The starting design is a 69-residue minibinder that lays its first strand alongside a strand of its target, autolysin from Clostridium.

Target sequence: MIKKFLASVLTLGALINFVPSTSVYAYTYHTVSNYSQYLGQSVNSNGNREGWYKFDDGTWGYYIEYGKLIKDSQLNFSDGMYIIDEDGKMGTGWYSDYDASYFFNSDGRAQKGWLQSDGHWYYFDNDYKMQTGWQYINQKWYYFNEDTGVMASNVKVGDYFVTADGSLQ

Starting binder: MNLDNIKILKIRLNISEDEIVYDVDAIYIEDGDVYPAKARIYFRKDGSIDVEVLSDYGSKEDYLELLGF

Structure prediction before any mutation:
């Protein structure tokens, strides 16, 4: 996927305008011919891996029908979103693509709403996208740094002052 | 369509009780020009497969082959 190359700054339109000599990934869905290397995990009643699977190293992957390991993809469920890396492993932590920045909790689930990470506050919308700029949240205004998404607090933002809890008074 | 000229930007799998939907976001590069190549592929519980091509480029069969089906 293009996430490490284009993470924080590119949109699809910007990607087209800035398609560099380094190519975006060509992705091919693979059947997992070597999933037997991940020994010790339960299989479904038909003998095929299906759904979430815990590998021997403690990481997780996702199998669809016919034993195919998903790779380099975003997985959307009705109640959550996950990212799978190019090795077929569930991602955690910060992730950015051409569309937005995201945070995946230690259980792999993408963050919605308020997140405190490394002493900073962030906000993610219902599409799991990190918010920047002025945002109206629960009847209050907050400002998030345009580049980092960090909530401003006890500081002047333009002509406005945000308090210790980040809200505009 | 020459599938060697397609660069996949993002694959999203929308997983529900009744279906898995691949949402493919890609570009096609031909003679230095870049074209959008987008599609949705529906894999339903009853075994049916539908392809919805969302750009001017690529056939239904091209997108299935791109995903290895």
């Amino acid at each position: 996927m293009i996430k490490k190359f284009l993470a924080s700054v590119l949109t699809l339109g910007a990607l087209i305008n800035f398609v560099p000599s380094t190519s975006v990934y060509a992705y091919t869905y693979h059947t997992v011919s070597n999933y037997s290397q991940y020994l010790g995990q339960s299989v479904n009643s038909n003998g095929n891996r299906e759904g979430w699977y815990k590998f021997d190293d403690g990481t997780w992957g996702y199998y669809i029908e016919y034993g195919k390991l998903i790779k380099d993809s975003q997985l959307n469920f009705s109640d959550g979103m996950y990212i799978i890396d190019e090795d077929g492993k569930m991602g955690t932590g910060w992730y950015s693509d051409y569309d937005a920045s995201y945070f995946f909790n230690s259980d792999g689930r993408a963050q919605k709403g308020w997140l405190q990470s490394d002493g900073h506050w962030y906000y993610f919308d219902n599409d799991y996208k990190m918010q920047t700029g002025w945002q109206y949240i629960n009847q209050k205004w907050y400002y998030f740094n345009e580049d980092t998404g960090v909530m401003a607090s006890n500081v002047k933002v333009g002509d406005y002052f945000v308090t210790a809890d980040g809200s505009l008074q | 369509m020459n599938l060697d000229n397609i660069k996949i930007l993002k694959i999203r799998l929308n997983i529900s009780e009744d279906e898995i939907v691949y949402d493919v976001d890609a570009i096609y590069i031909e003679d230095g020009d870049v074209y959008p190549a987008k599609a949705r592929i529906y894999f339903r519980k009853d075994g049916s497969i539908d392809v919805e091509v969302l750009s001017d480029y690529g056939s239904k069969e091209d997108y299935l082959e791109l995903l290895g089906f």

Binder I11, L13 and I15 make backbone hydrogen bonds with target Q74 and N76, while L13 and I15 cover a hydrophobic patch of target Y62, I70, L75 and F77. Binder K10 forms a salt bridge with target D97, and binder I20 and F69 rest on target I64 and K68, respectively. All structures and outcomes here are computed predictions, not laboratory measurements.

## Mutant 1: I11R, L13N

Q: Is binding better after I11R and L13N, or not?

A: It is predicted to be far worse. Binder I11 originally rests on target S73, and binder L13 on target I70 and L75, but the mutant has no reliable pose. Losing hydrophobic packing is a likely cause, though either change could be responsible.

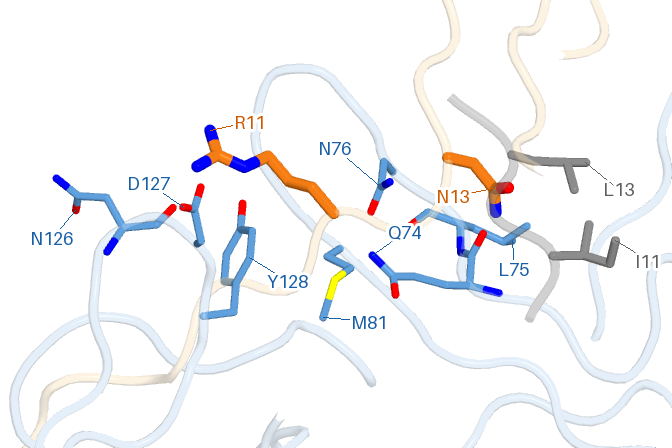
I11R and L13N laid onto the earlier pose, with old side chains gray, new ones orange, and target residues, including Q74, L75 and N76, blue. In every panel, a dashed line is a polar contact in that particular model; only those that persist from model to model count as bonds in the text.

## Mutant 2: L9K

Q: Does L9K outperform the starting design?

A: No, their predicted binding is alike. Like leucine, lysine lies against target Y98, probably using its hydrocarbon stem. The pose shifts and binder K10 gains contact with target Q74, but the change is not kept.

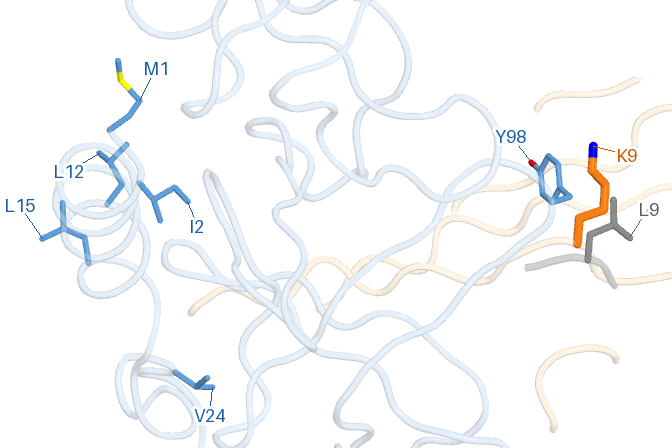
L9K with target residues including V24 and Y98.

## Mutant 3: I8V, L66I

Q: Can I make I8V and L66I without losing binding?

A: Yes, binding is predicted to improve, and both carry forward. Binder position 8 has no steady target contact before or after, and position 66 loses a faint touch on target Y27. The pose shifts, but the contacts do not explain the gain.

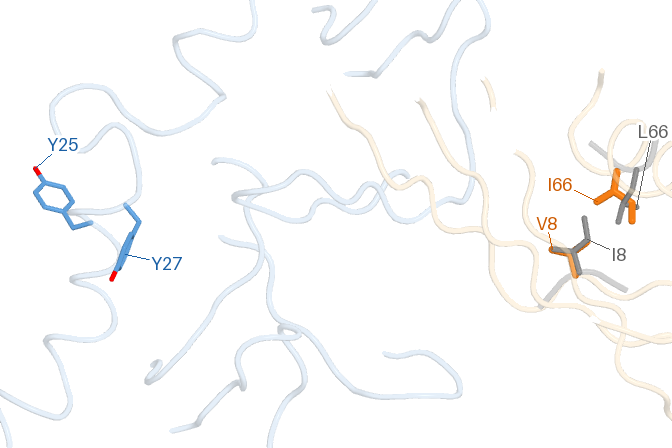
I8V and L66I with target Y25 and Y27.

## Mutant 4: K10M, L13S, Y22L

Q: What do K10M, L13S and Y22L do to binding?

A: They greatly weaken predicted binding, and no dependable pose remains. In the best design so far, binder K10 pairs with target D97, binder L13 covers target I70 and L75, and binder Y22 meets target I64 and I70. Removing a charge and trimming two packing side chains could each contribute.

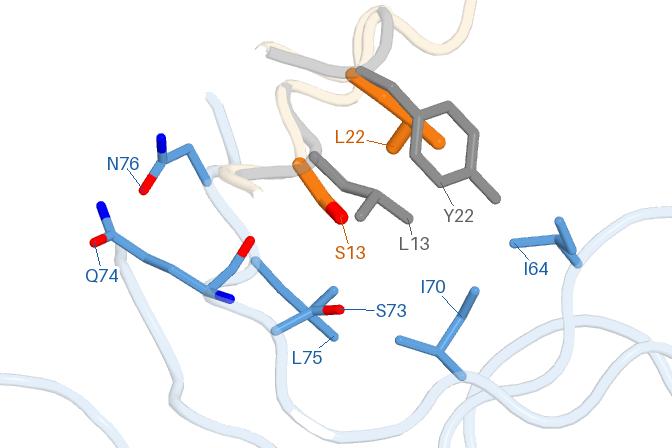
L13S and Y22L laid onto the earlier pose, with target I64, I70 and L75.

## Mutant 5: I15M

Q: Suppose someone swaps in I15M. Is that an upgrade?

A: No, it is a large predicted downgrade. Binder I15 nestles against target Y62, L75 and F77, whereas the methionine version cannot be placed with confidence. Both residues are hydrophobic, so this patch seems to need isoleucine's compact, branched shape as well.

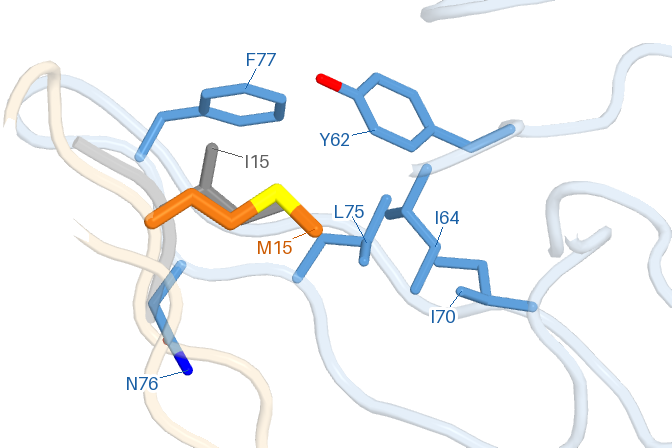
I15M with target Y62, L75 and F77.

## Mutant 6: R12V

Q: Does R12V improve the fit with the target?

A: Yes, predicted binding improves, and the change is kept. Both side chains lean on target Q74, though the pose shifts. Valine branches at its beta carbon and favors strand geometry, so it may steady the binder edge that pairs with the target.

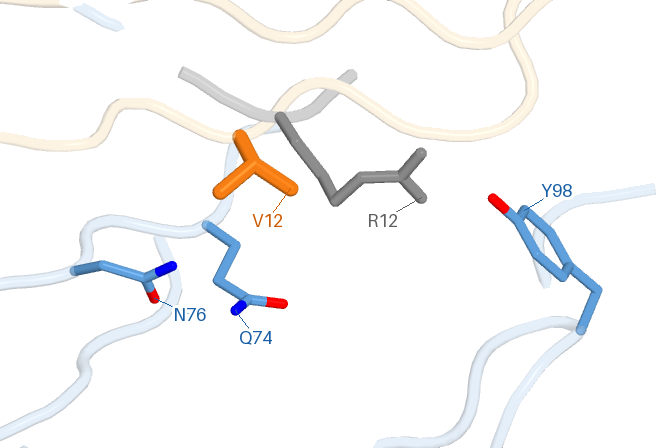
R12V with target Q74, N76 and Y98.

## Mutant 7: I11Q, L13N

Q: Is binding better after I11Q and L13N, or not?

A: It is much worse in the prediction. The original pair sits against target S73, I70 and L75, while the polar pair yields no trustworthy pose. Glutamine and asparagine can still make backbone hydrogen bonds, which suggests that strand pairing needs side-chain support.

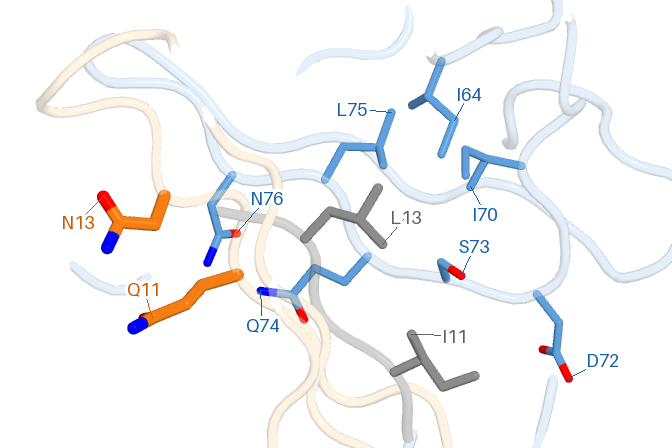
I11Q and L13N laid onto the earlier pose, with target I70, S73 and L75.

## Mutant 8: L9K, L13A, L67M

Q: Does the mutant with L9K, L13A and L67M outperform the best design so far?

A: No, it is predicted to underperform. In a different pose, binder A13 keeps the backbone bonds but loses the packing on target I70 and L75. Binder position 9 leaves target Y98, while position 67 trades a backbone hydrogen bond to target K68 for contact with that tyrosine. Since L9K alone is neutral, suspicion falls on the other changes, especially the short alanine.

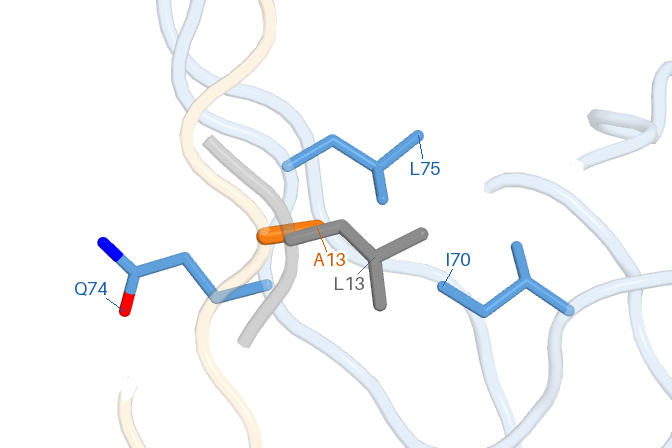
L13A with target I70, Q74 and L75, the old binder laid onto the new pose.

## Mutant 9: I11V, D33E

Q: Can I make I11V and D33E without losing binding?

A: Yes, binding is expected to hold steady, though neither change is kept. Despite a shifted pose, binder V11 retains isoleucine's contact with target S73 and backbone bond to target Q74, plausibly because both are beta-branched. Binder position 33 makes no lasting target contact either way.

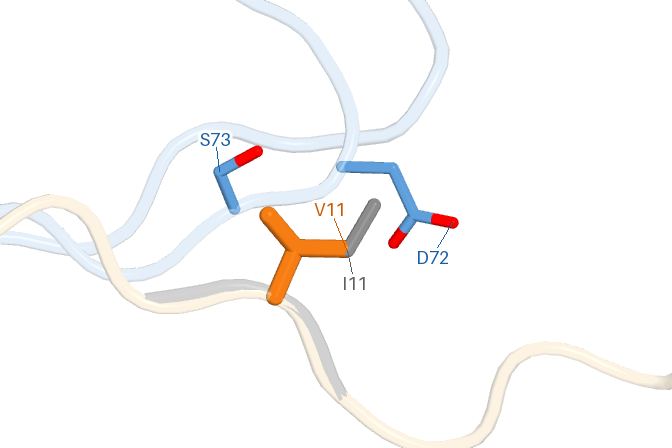
I11V with target D72 and S73, the old binder laid onto the new pose.

## Mutant 10: I11V, E17W, F69S

Q: What do I11V, E17W and F69S do to binding?

A: They sharply weaken predicted binding, leaving the pose uncertain. I11V is tolerated in the previous mutant, which points toward the other two. Serine removes the binder ring that lies on target I64 and K68, while tryptophan adds bulk at a loop position that had no steady target contact.

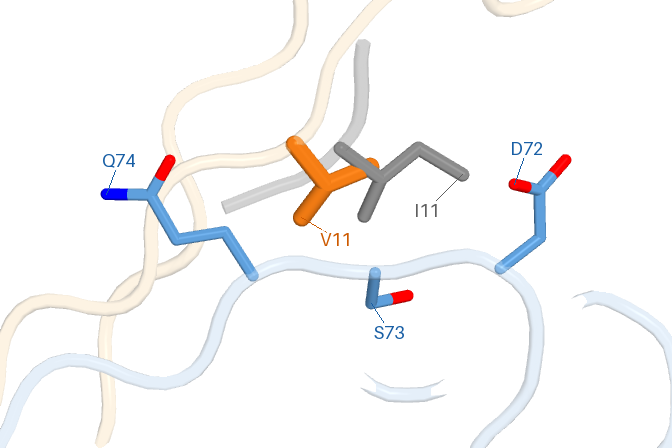
I11V laid onto the earlier pose, with target D72, S73 and Q74.

## Mutant 11: L9K, I20H, F69L

Q: Suppose someone swaps in L9K, I20H and F69L. Is that an upgrade?

A: Yes, it is a predicted upgrade, and all three carry forward. Binder position 20 exchanges packing on target I64 for packing and a hydrogen bond with target E65. Binder L69 keeps phenylalanine's contacts with target I64 and K68 and adds E65 and Y66, while binder K9 stays on target Y98.

As the pose shifts, binder Y22 also hydrogen-bonds to target E65, and binder F43 settles against it. Surrounding this glutamate with donors and packing may explain the gain, but no single change can take the credit.

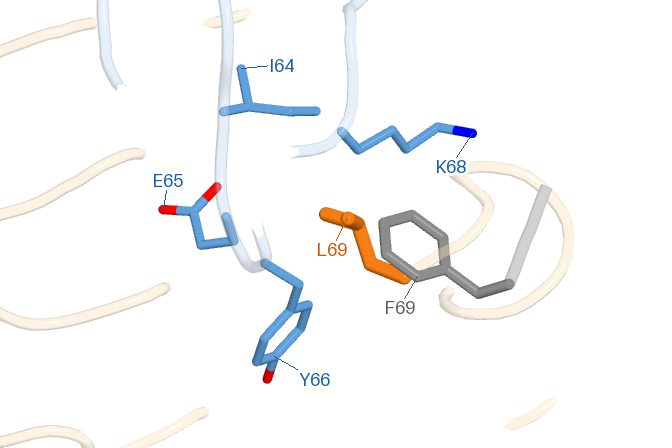
F69L with target I64, E65, Y66 and K68.

## Mutant 12: I11H, F43R

Q: Do I11H and F43R improve the fit with the target?

A: No, computed binding worsens greatly, and no convincing pose emerges. Before the changes, binder I11 meets target S73, and binder F43 lies against target E65 and Y66. Arginine might seem a natural partner for the glutamate, but losing nonpolar packing at either position may outweigh any attraction.

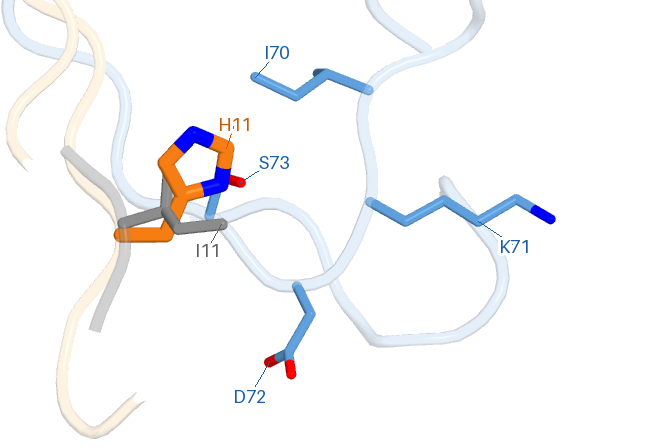
I11H laid onto the earlier pose, with target I70, D72 and S73.

## Mutant 13: L67Q

Q: Is binding better after L67Q, or not?

A: It is predicted to be far worse, with no reliable placement. Binder L67 only grazes target K68, so the contacts do not explain the loss. This helix leucine may instead support the binder's own fold.

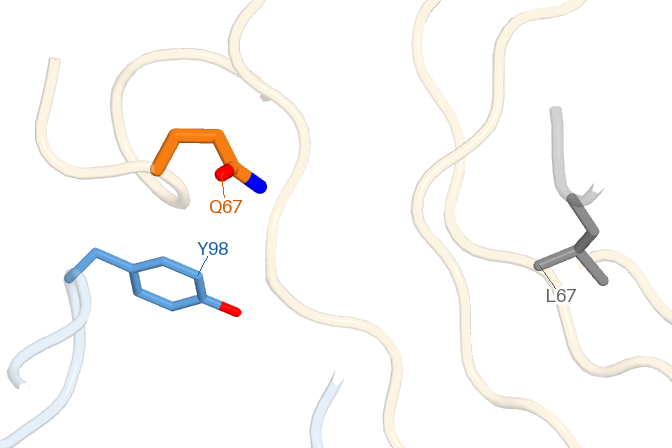
L67Q laid onto the earlier pose, with target Y98.

## Mutant 14: L13Y, E17Q, F43A

Q: Does the mutant with L13Y, E17Q and F43A outperform the best design so far?

A: No, its predicted binding falls far short, and its pose is uncertain. Tyrosine may crowd the spot where binder L13 meets target I70 and L75, and alanine removes the ring that touches target E65 and Y66. Binder E17 has no steady target contact, but its change cannot be ruled out.

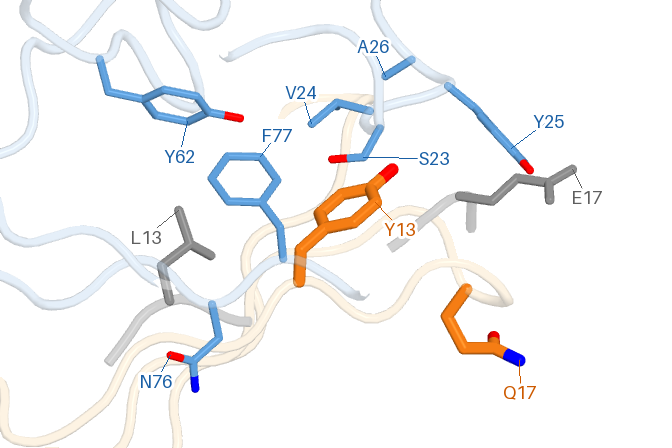
L13Y and E17Q laid onto the earlier pose, with target Y62, N76 and F77.

## Mutant 15: L67E

Q: Can I make L67E without losing binding?

A: No, binding is expected to drop steeply. Leucine merely brushes target K68, and glutamate gives no credible pose despite having the opposite charge to that lysine. Together with L67Q, this suggests that binder position 67 needs to be hydrophobic.

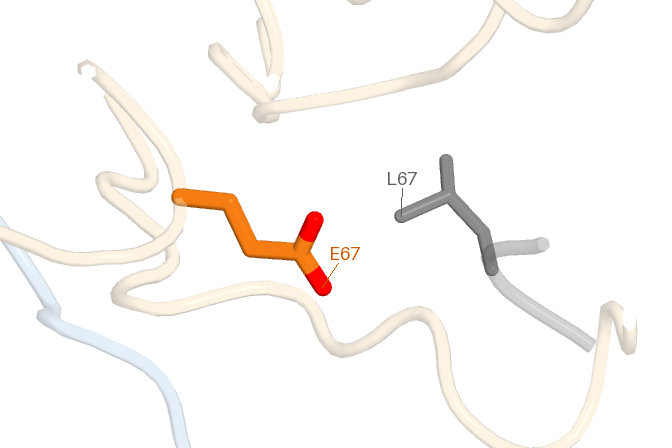
L67E laid onto the earlier pose, with no target residue close enough to draw.

## Mutant 16: I11L, I49V

Q: What do I11L and I49V do to binding?

A: They weaken modelled binding severely. The pose shifts, yet binder L11 keeps the contacts with target S73 and Q74, and binder position 49 loses only a glancing touch on target Y66. That hardly explains the drop, which might reflect lost beta branching at 11 or looser internal packing at 49.

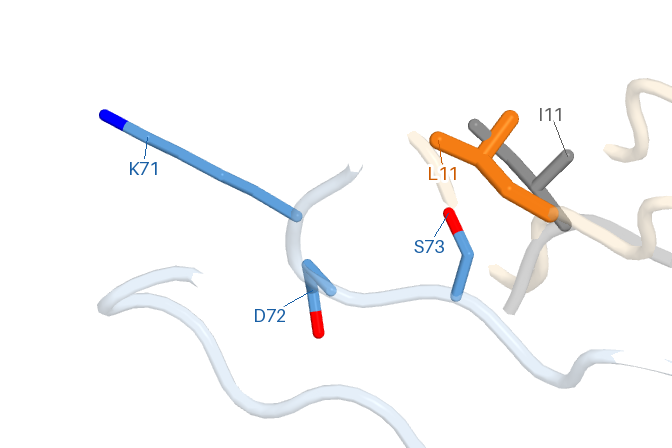
I11L with target K71, D72 and S73.

## Mutant 17: F43K

Q: Suppose someone swaps in F43K. Is that an upgrade?

A: No, it is a major predicted downgrade. Lysine keeps phenylalanine's contact with target E65 but loses target Y66 and forms no salt bridge. In the shifted pose, binder L69 also leaves target I64 and K68, so the ring probably helps organize this whole side of the interface.

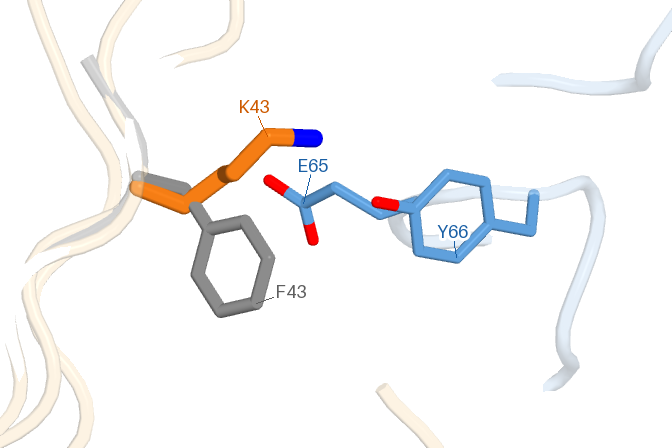
F43K with target E65 and Y66.

## Mutant 18: F43N, K45V

Q: Do F43N and K45V improve the fit with the target?

A: No, predicted binding is much worse. Binder N43 gains a hydrogen bond to target E65 but loses target Y66, and binder position 45 loses target Y29. The pose shifts, and binder L69 again leaves target I64 and K68. The resemblance to F43K suggests that a hydrogen bond cannot replace the ring, although K45V may contribute.

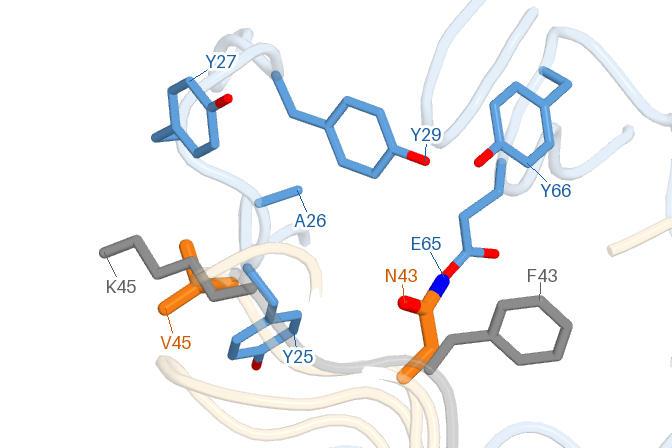
F43N and K45V with target Y29, E65 and Y66.

## What this target wants

The best design overall is mutant 11, which carries I8V, L9K, R12V, I20H, L66I and F69L. It is predicted to bind far better than the start, with a confidently modelled interface.

Final binder: MNLDNIKVKKIVLNISEDEHVYDVDAIYIEDGDVYPAKARIYFRKDGSIDVEVLSDYGSKEDYLEILGL

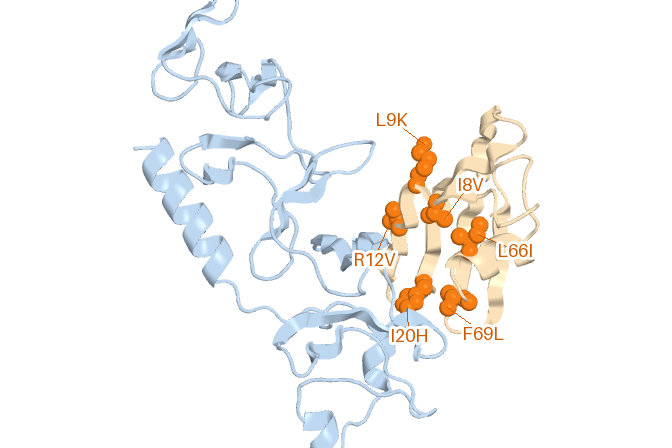
The final complex, with the target pale blue, the binder pale orange and side chains that differ from the start as orange spheres.

The predictions favor a binder strand paired with target Q74 and N76 and lined with well-fitted hydrophobic residues: isoleucine or valine at 11, valine at 12, leucine at 13 and isoleucine at 15. Binder K10, N14 and D25 add polar links to target D97, N76 and Y98, respectively, though none is tested alone.

Around target E65 and Y66, they favor hydrogen-bonding side chains at binder 20 and 22, phenylalanine at 43 and leucine at 69. They also favor keeping binder L67, despite its minimal target contact.

They disfavor polar replacements at binder 43 and 67, methionine at 15 and, judging from combined changes, polar residues at 11 or smaller, polar or bulkier ones at 13. A nearby opposite charge on the target is, in these predictions, a poor reason to give up a well-packed side chain.